User: The target is a glycoside-hydrolase family GH114 TIM-barrel domain-containing protein: MTVRRALPLLAAAAVLLTGCAGQSPPPHDPPAGPQLPPAGGQLDYQLGGAYDPPDGVDIVVRDRAAASVDDLYSVCYVNGFQTQPGELDAWPDDLLLRDDDGEPVIDPDWPDEVILDTRKADEIAKIVGPWIRDCASDGFDAVEFDNLDTYTRTDGALTRDDALDLATLLVDTAHDVGLAAGQKNAAEDASLLHSRAGFDFAVVEECAAYEECSAYTEVYGDHVLVIEYTDNLPRPWDEVCADPETPASVVLRDRDLVTPDDSAYVFETCG

The starting design is a 70-residue minibinder: MPFFDRAKEIVKKFRKFFKEKGEDEYLAAAEEALRFLEENPDKKNDPEVLKELRKQMAVLVILYYKVKAE

Structure prediction before any mutation:
Amino acid sequence: MTVRRALPLLAAAAVLLTGCAGQSPPPHDPPAGPQLPPAGGQLDYQLGGAYDPPDGVDIVVRDRAAASVDDLYSVCYVNGFQTQPGELDAWPDDLLLRDDDGEPVIDPDWPDEVILDTRKADEIAKIVGPWIRDCASDGFDAVEFDNLDTYTRTDGALTRDDALDLATLLVDTAHDVGLAAGQKNAAEDASLLHSRAGFDFAVVEECAAYEECSAYTEVYGDHVLVIEYTDNLPRPWDEVCADPETPASVVLRDRDLVTPDDSAYVFETCG
Amino acid sequence: MPFFDRAKEIVKKFRKFFKEKGEDEYLAAAEEALRFLEENPDKKNDPEVLKELRKQMAVLVILYYKVKAE
Repeated sequence: MTVRRALPLLAAAAVLLTGCAGQSPPPHDPPAGPQLPPAGGQLDYQLGGAYDPPDGVDIVVRDRAAASVDDLYSVCYVNGFQTQPGELDAWPDDLLLRDDDGEPVIDPDWPDEVILDTRKADEIAKIVGPWIRDCASDGFDAVEFDNLDTYTRTDGALTRDDALDLATLLVDTAHDVGLAAGQKNAAEDASLLHSRAGFDFAVVEECAAYEECSAYTEVYGDHVLVIEYTDNLPRPWDEVCADPETPASVVLRDRDLVTPDDSAYVFETCG
Repeated sequence: MPFFDRAKEIVKKFRKFFKEKGEDEYLAAAEEALRFLEENPDKKNDPEVLKELRKQMAVLVILYYKVKAE
């Protein structure tokens, strides 16, 4: 016989009346989903190594192997489109994209990042799925997926539909465990990544430098996290900050994303 | 991560693999390039030196998959 829930009715009503802060979104918002990055929240991008975030940081991004930050919005970096350093032995050889000569197709800027054969999306998702679930169990609030546009670098061997099929599987996995899903870059596909794959926000490198920020903000509004780099600023940082096209969640970093104990470290905000 | 530090991790991972396969001579060029940069730290951000280091790492990754497939 199921126990009746009579106990919390009056107490729940009293709690609801006294605890109005942090209630459900306003009536005009879509149904509640995974928690999104705080709109306009201050980003710290720590992909090159974890460190205690500066005061005022609201959002931290770290590699999936690093710890989340319990009292900050934490974003977990995952790459399901290219191999990553230290992960070469995680990938069966038949999931690597190979050229007509049978050689692995390698990212020219990151030689240990082999492009994965996104035509095999189900098999890739079986390997990446546990990584996404670990992000959730490790206390992250979101996952970002990098290199969503590898098909543009394969001389037509892979297609946009291959990328969207894999992205959809990865986003579905993130949502199943309560994570928000962020697209990393891929300006040209932002509308499709949102509408078809289900991405909730964007993490973007250098959209001010390339005048691409509107491609993301037209889709995601205020949920666009931007990293600009000191070696590719189009204007002085204060002018980038004053530009109404620059999203509020923006940070200036050194290109190498070093930690504060390195003299090359840069962390600048617009606030 | 600076690419020089990433390249050191790539070579470290492959050193174990190639030694176990009896193919550690494949590391020679990459290890020489890393030693040069340890001795010449002002060149770690030189675009032409980094371009050459990337080429050496790409060759090593290709050799890794070739040897792994054997």

Where do they meet?

Reply: Mostly on acidic target loops with exposed hydrophobic side chains. Residues numbered above 70 are the target's, and the rest are the binder's unless marked. The binder's N-terminal M1 and P2 lie against target D256. On helix 1, F3 touches target W110 and P111, while R6 forms salt bridges with D112 and E113. On helix 3, Y65 rests on target L88, L96, P104 and V114, and K68 pairs with D93.

All structures and effects on binding here are computed, not measured. Each trial is compared with the incumbent, the best design so far.

User: Is K13->Q an upgrade over the starting design?

Reply: Yes, a predicted upgrade, and it becomes the incumbent. On helix 1, K13 forms a salt bridge with target D89. Glutamine instead lies against G86 and hydrogen-bonds to its backbone, which may suit this loop better, even though Y65 loses contact with target L88.

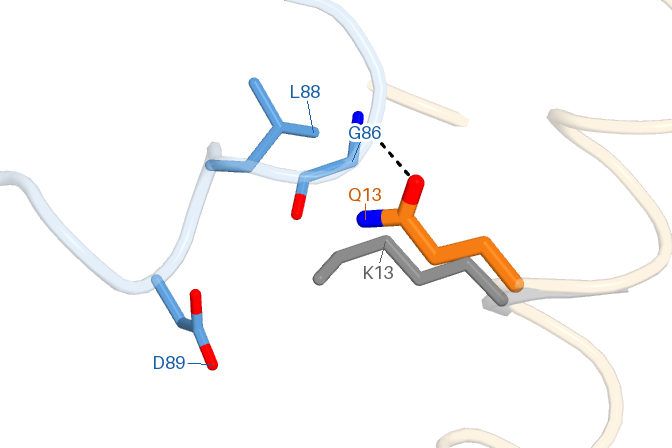
K13->Q, with the old side chain gray, the new one orange, and target G86, L88 and D89 blue. Only one of the repeated predictions is pictured each time, with dashes for its possible hydrogen bonds; the discussion ignores those that don't recur across predictions.

User: Gain, loss or no change from F3->G + R6->V + Q13->T + K68->Y?

Reply: A large predicted loss. The variant cannot be placed reliably on the target. It gives up the ring against target W110 and the charges that pair with D112, E113 and D93, but no single mutation can be blamed.

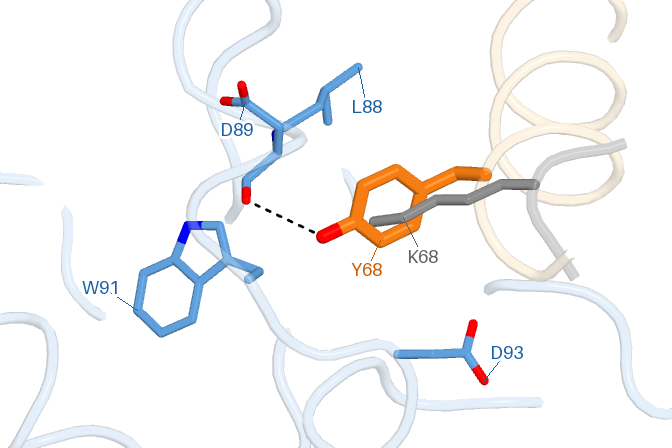
K68->Y with target L88, D89, W91 and D93.

User: Would R6->K be a gain or a loss for binding?

Reply: A loss, predicted to be large. R6 rests on target P85 and W110 while bridging to D112 and E113, and with lysine no dependable binding mode emerges. Since the charge survives, arginine's broad, flat hydrogen-bonding group probably matters.

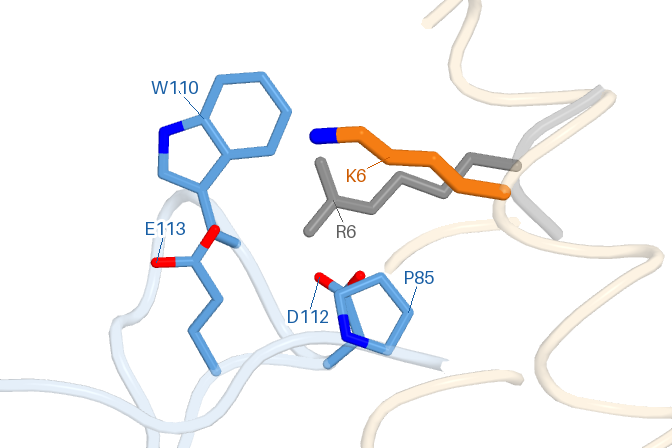
R6->K with target P85, W110, D112 and E113.

User: Does F3->L + A58->M + I62->F + K68->D bind more tightly or more loosely than the incumbent?

Reply: More loosely, by prediction, and its placement is uncertain. The mutations remove the ring at target W110, add bulk at P111 and I106, and put an acid where K68 pairs with D93. Crowding and repulsion are both plausible, but neither is isolated.

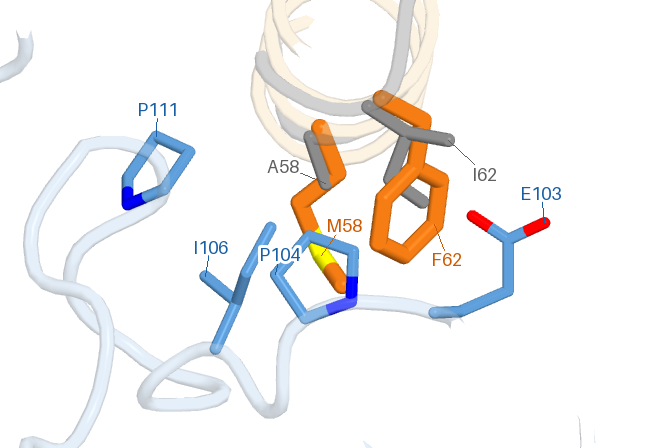
I62->F + A58->M with target E103, P104, I106 and P111.

User: Is P2->Y + F3->Y + F14->M + K68->R a better binder than the incumbent?

Reply: Yes, it is predicted to be far better, and all four mutations carry forward. Y2 keeps proline's contacts with target D256 and V258 and adds packing and a hydrogen bond to D262. R68 keeps the D93 salt bridge and also hydrogen-bonds to the target backbone at L88 and W91. Y3 still touches W110, though not P111 in this model, and M14 takes over the L88 contact. The new hydrogen bonds may explain the gain, but the credit belongs to the set.

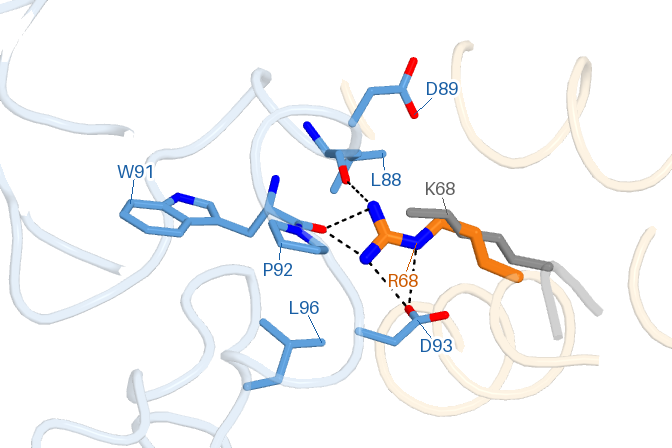
K68->R with target L88, W91, D93 and their neighbors.

User: Explain what R54->L does to binding.

Reply: It is predicted to impair binding. At this helix 3 position, both side chains touch target P111, but leucine cannot make arginine's hydrogen bond to the D109 backbone. That bond is the likely difference.

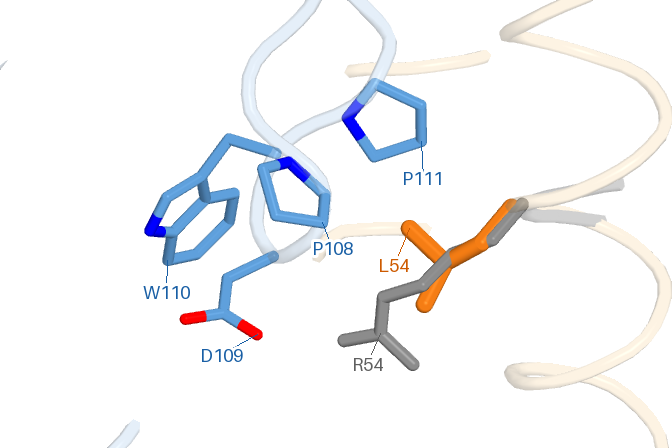
R54->L with target P108, D109, W110 and P111.

User: Is M57->V an upgrade over the incumbent?

Reply: No, a large predicted downgrade, with no trustworthy docked arrangement. M57 on helix 3 only grazes target P111 and D112, so its contacts don't explain the drop. Valine's branched shape may suit the helix poorly.

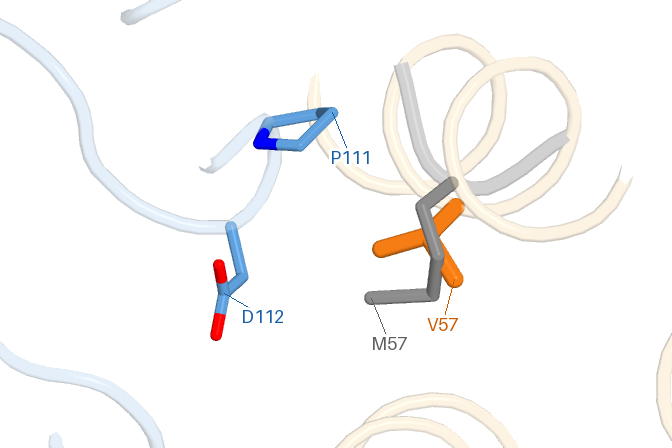
M57->V laid onto the earlier design's pose, with target P111 and D112.

User: Gain, loss or no change from Y3->F + Q13->V + M57->L + R68->K?

Reply: A large computed loss, and the binder's position is unresolved. Y3 lies on target W110, while Q13 and M57 make only light contact. Lysine may fail to reproduce R68's bonds to target L88, W91 and D93, but the four effects can't be separated.

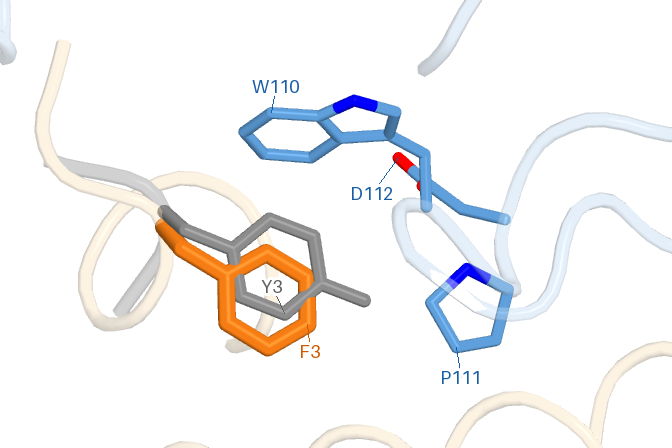
Y3->F laid onto the earlier design's pose, with target W110, P111 and D112.

User: Would Y2->A be a gain or a loss?

Reply: A large loss is predicted. Alanine only brushes target D256 and V258 and cannot reach D262. K66 gains a salt bridge with target E103, but the links from M1 to D256, R6 to E113 and R54 to D109 disappear. Tyrosine seems to steady the interface well beyond its own patch.

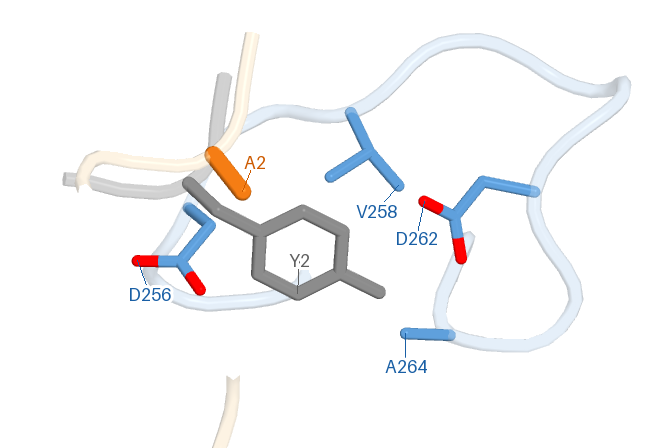
Y2->A with target D256, V258, D262 and A264.

User: Does R6->T + I10->V + M57->P + Y65->P bind more tightly or more loosely?

Reply: Far more loosely in the prediction, which finds no convincing complex. R6's salt bridges are forfeited, I10 shortens beside target L88, and Y65's ring leaves L96, P104 and V114. Two prolines may also distort helix 3, so there are several candidate causes.

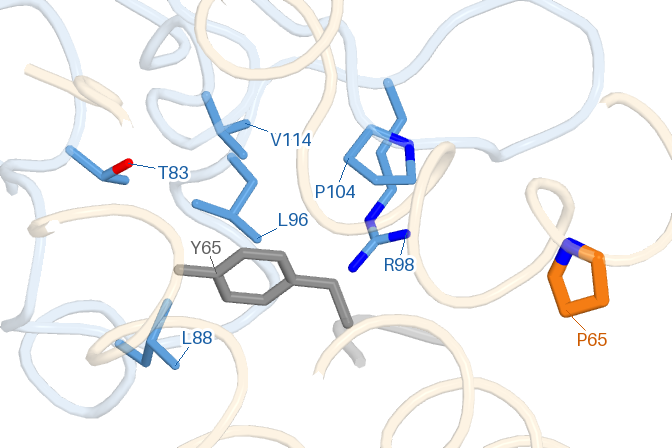
Y65->P laid onto the earlier design's pose, with target residues including L88, L96, P104 and V114.

User: Is the R6->G version a better binder?

Reply: No, it is expected to be far poorer. Glycine holds no lasting contact, so the bridges to target D112 and E113 vanish. Y3 also loses W110, and I10 loses D112. Together with the lysine result, this suggests a specific need for arginine.

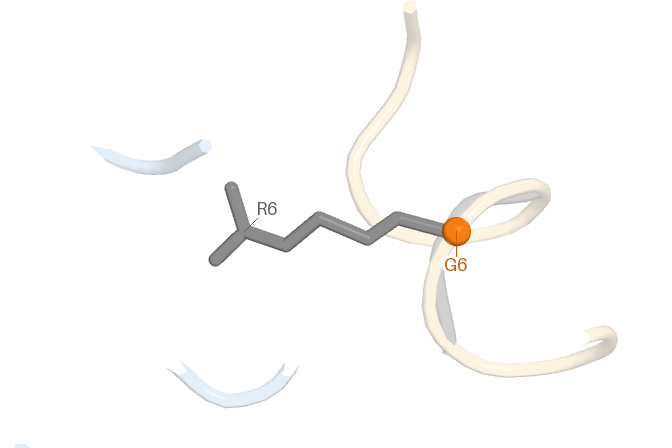
R6->G, with the old binder laid onto the new pose and no target residue near enough to draw.

User: Explain what E9->K does to binding.

Reply: It enhances predicted binding and joins the incumbent. Neither side chain at this helix 1 position touches the target consistently, so direct contacts don't explain it. Nearby, R6 gains contact with target G86 and Q13 with L88. Replacing a negative charge with a positive one may favor this acidic site from a distance.

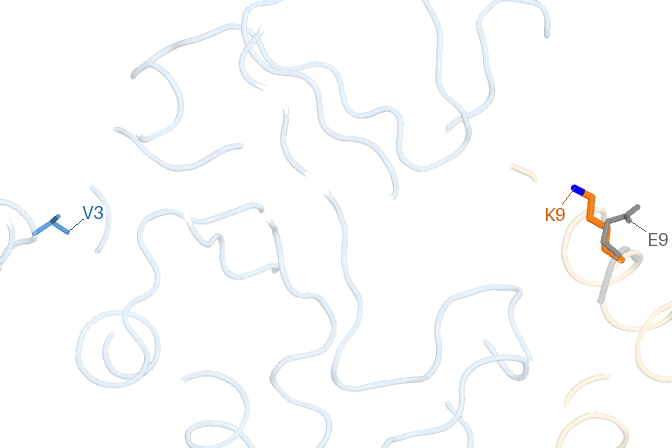
E9->K with target V3.

User: Is Y2->S + I62->E + Y65->F + K66->R an upgrade?

Reply: No, a steep predicted downgrade, without a reliable fit to the target. Serine lacks Y2's reach to target D262, and phenylalanine lacks the hydroxyl for Y65's bond to the L88 backbone. E62 puts an acid where isoleucine meets E103, P104 and I106, while R66 keeps the charge that pairs with E103. Their separate effects are unknown.

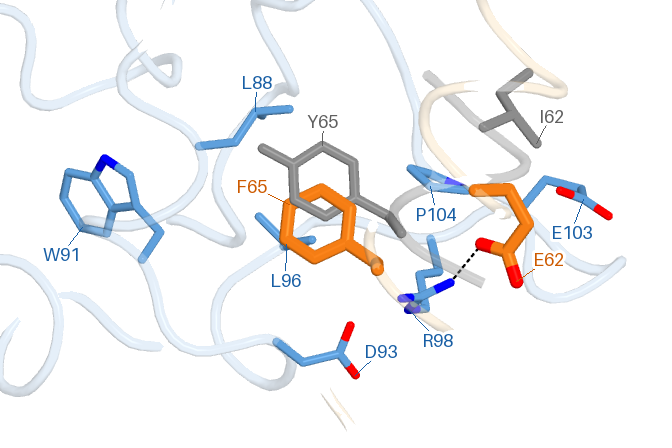
Y65->F + I62->E with target residues including L88, L96, E103 and P104.

User: Gain, loss or no change from M1->H?

Reply: A large modelled loss. M1 makes backbone-to-backbone hydrogen bonds with target G48, D256 and L257, whereas histidine merely skims D262. Y2 also loses its packing on D256 and V258 and its bond to D262. Histidine has the same backbone, so methionine's side chain presumably helps the terminus settle into place.

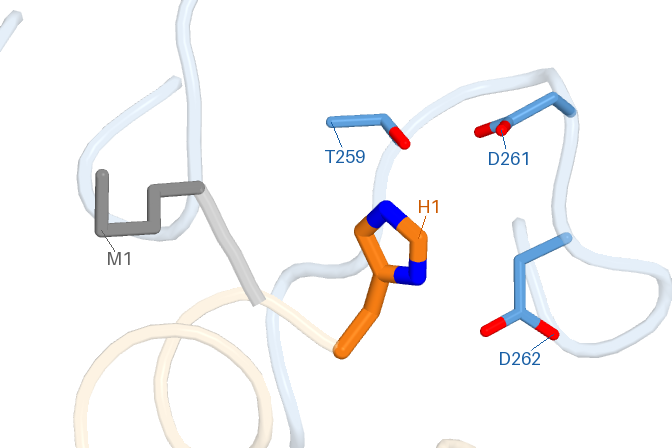
M1->H, the old binder laid onto the new pose, with target T259, D261 and D262.

User: Would M57->K be a gain or a loss?

Reply: A large predicted loss. Lysine trades methionine's contact with target P111 for a salt bridge to D112, and the binder shifts. M1 loses its bond to target D256, and Y2 loses V258 and its bond to D262. The new ion pair apparently cannot repay the disruption, and with valine also failing, methionine's flexible, nonpolar shape seems to fit best.

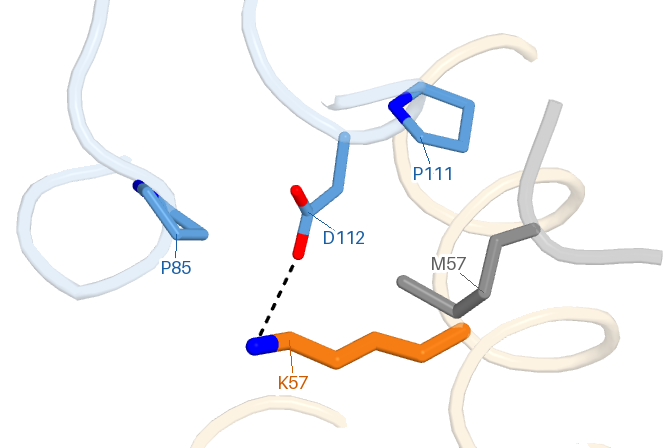
M57->K with target P85, P111 and D112.

User: Does Y2->F bind more tightly or more loosely than the incumbent?

Reply: Much more loosely, as computed. The ring still rests on target D256 and V258, but the packing and hydrogen bond with D262 are gone. Only the hydroxyl differs, and alanine lacks it too, so that bond looks important.

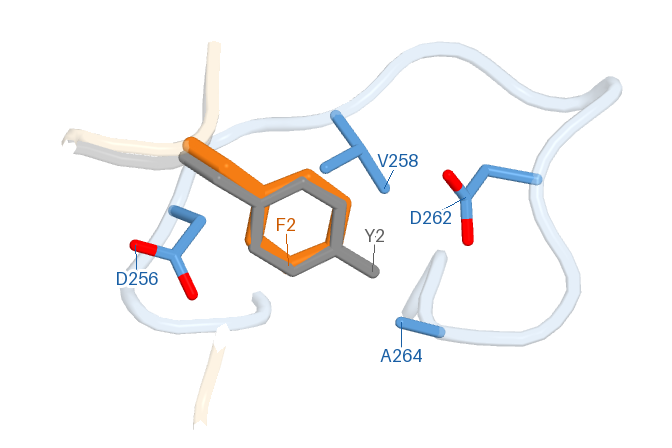
Y2->F with target D256, V258, D262 and A264.

User: Is the M1->Q version a better binder?

Reply: No, it is predicted to be far poorer. The backbone bonds to target G48, D256 and L257 give way to glancing contacts, and Y2 loses V258 and D262. As with histidine, a more polar first residue seems to unseat the terminus.

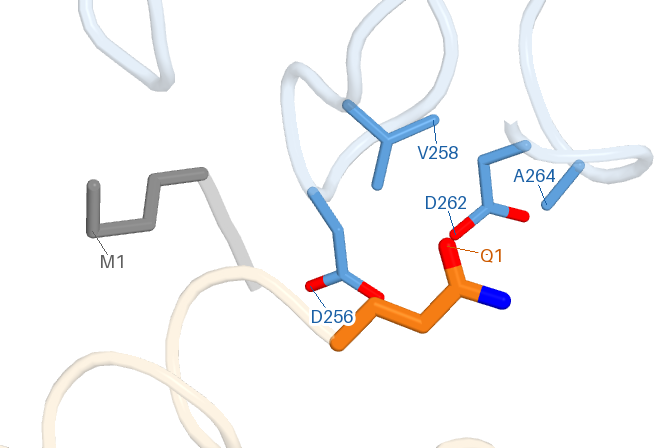
M1->Q, the old binder laid onto the new pose, with target D256, V258, D262 and A264.

User: Which design is best overall?

Reply: The one carrying P2->Y + F3->Y + E9->K + K13->Q + F14->M + K68->R, which is predicted to bind far better than the start and has a confidently modelled interface.

Its sequence is: MYYFDRAKKIVKQMRKFFKEKGEDEYLAAAEEALRFLEENPDKKNDPEVLKELRKQMAVLVILYYKVRAE

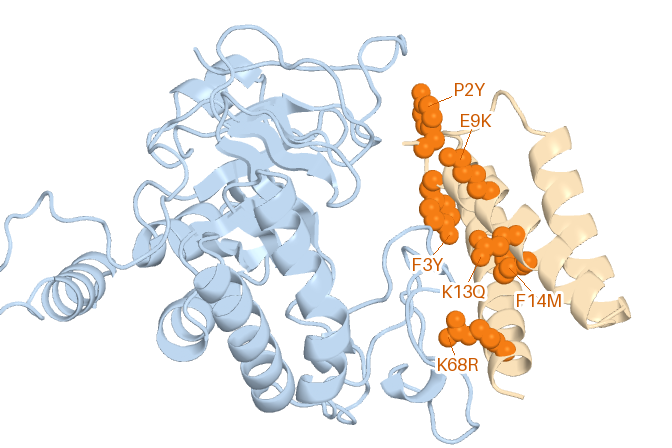
The final complex, with the target pale blue, the binder pale orange and side chains that differ from the start as orange spheres.

User: What does this target want from a binder?

Reply: The predictions favor an N-terminus anchored by M1, bonded to the backbone of target G48, D256 and L257, and by Y2, whose hydroxyl reaches D262. They favor arginine at binder position 6 for target D112 and E113, arginine at 54 for the D109 backbone, and methionine at 57 beside P111. On helix 1, they prefer lysine to glutamate at 9 and glutamine to lysine at 13.

The favored design also sets Y3 on target W110, gathers I10, M14, Y64 and Y65 around L88, rests I62 on I106 and pairs R68 with D93, though none of these is tested alone.

The predictions argue against replacing M1, removing Y2's hydroxyl, treating lysine as equivalent to R6, or putting valine or lysine at 57. Helix 3 prolines and acids facing target D93 or E103 look risky too, on the weaker evidence of combined mutations.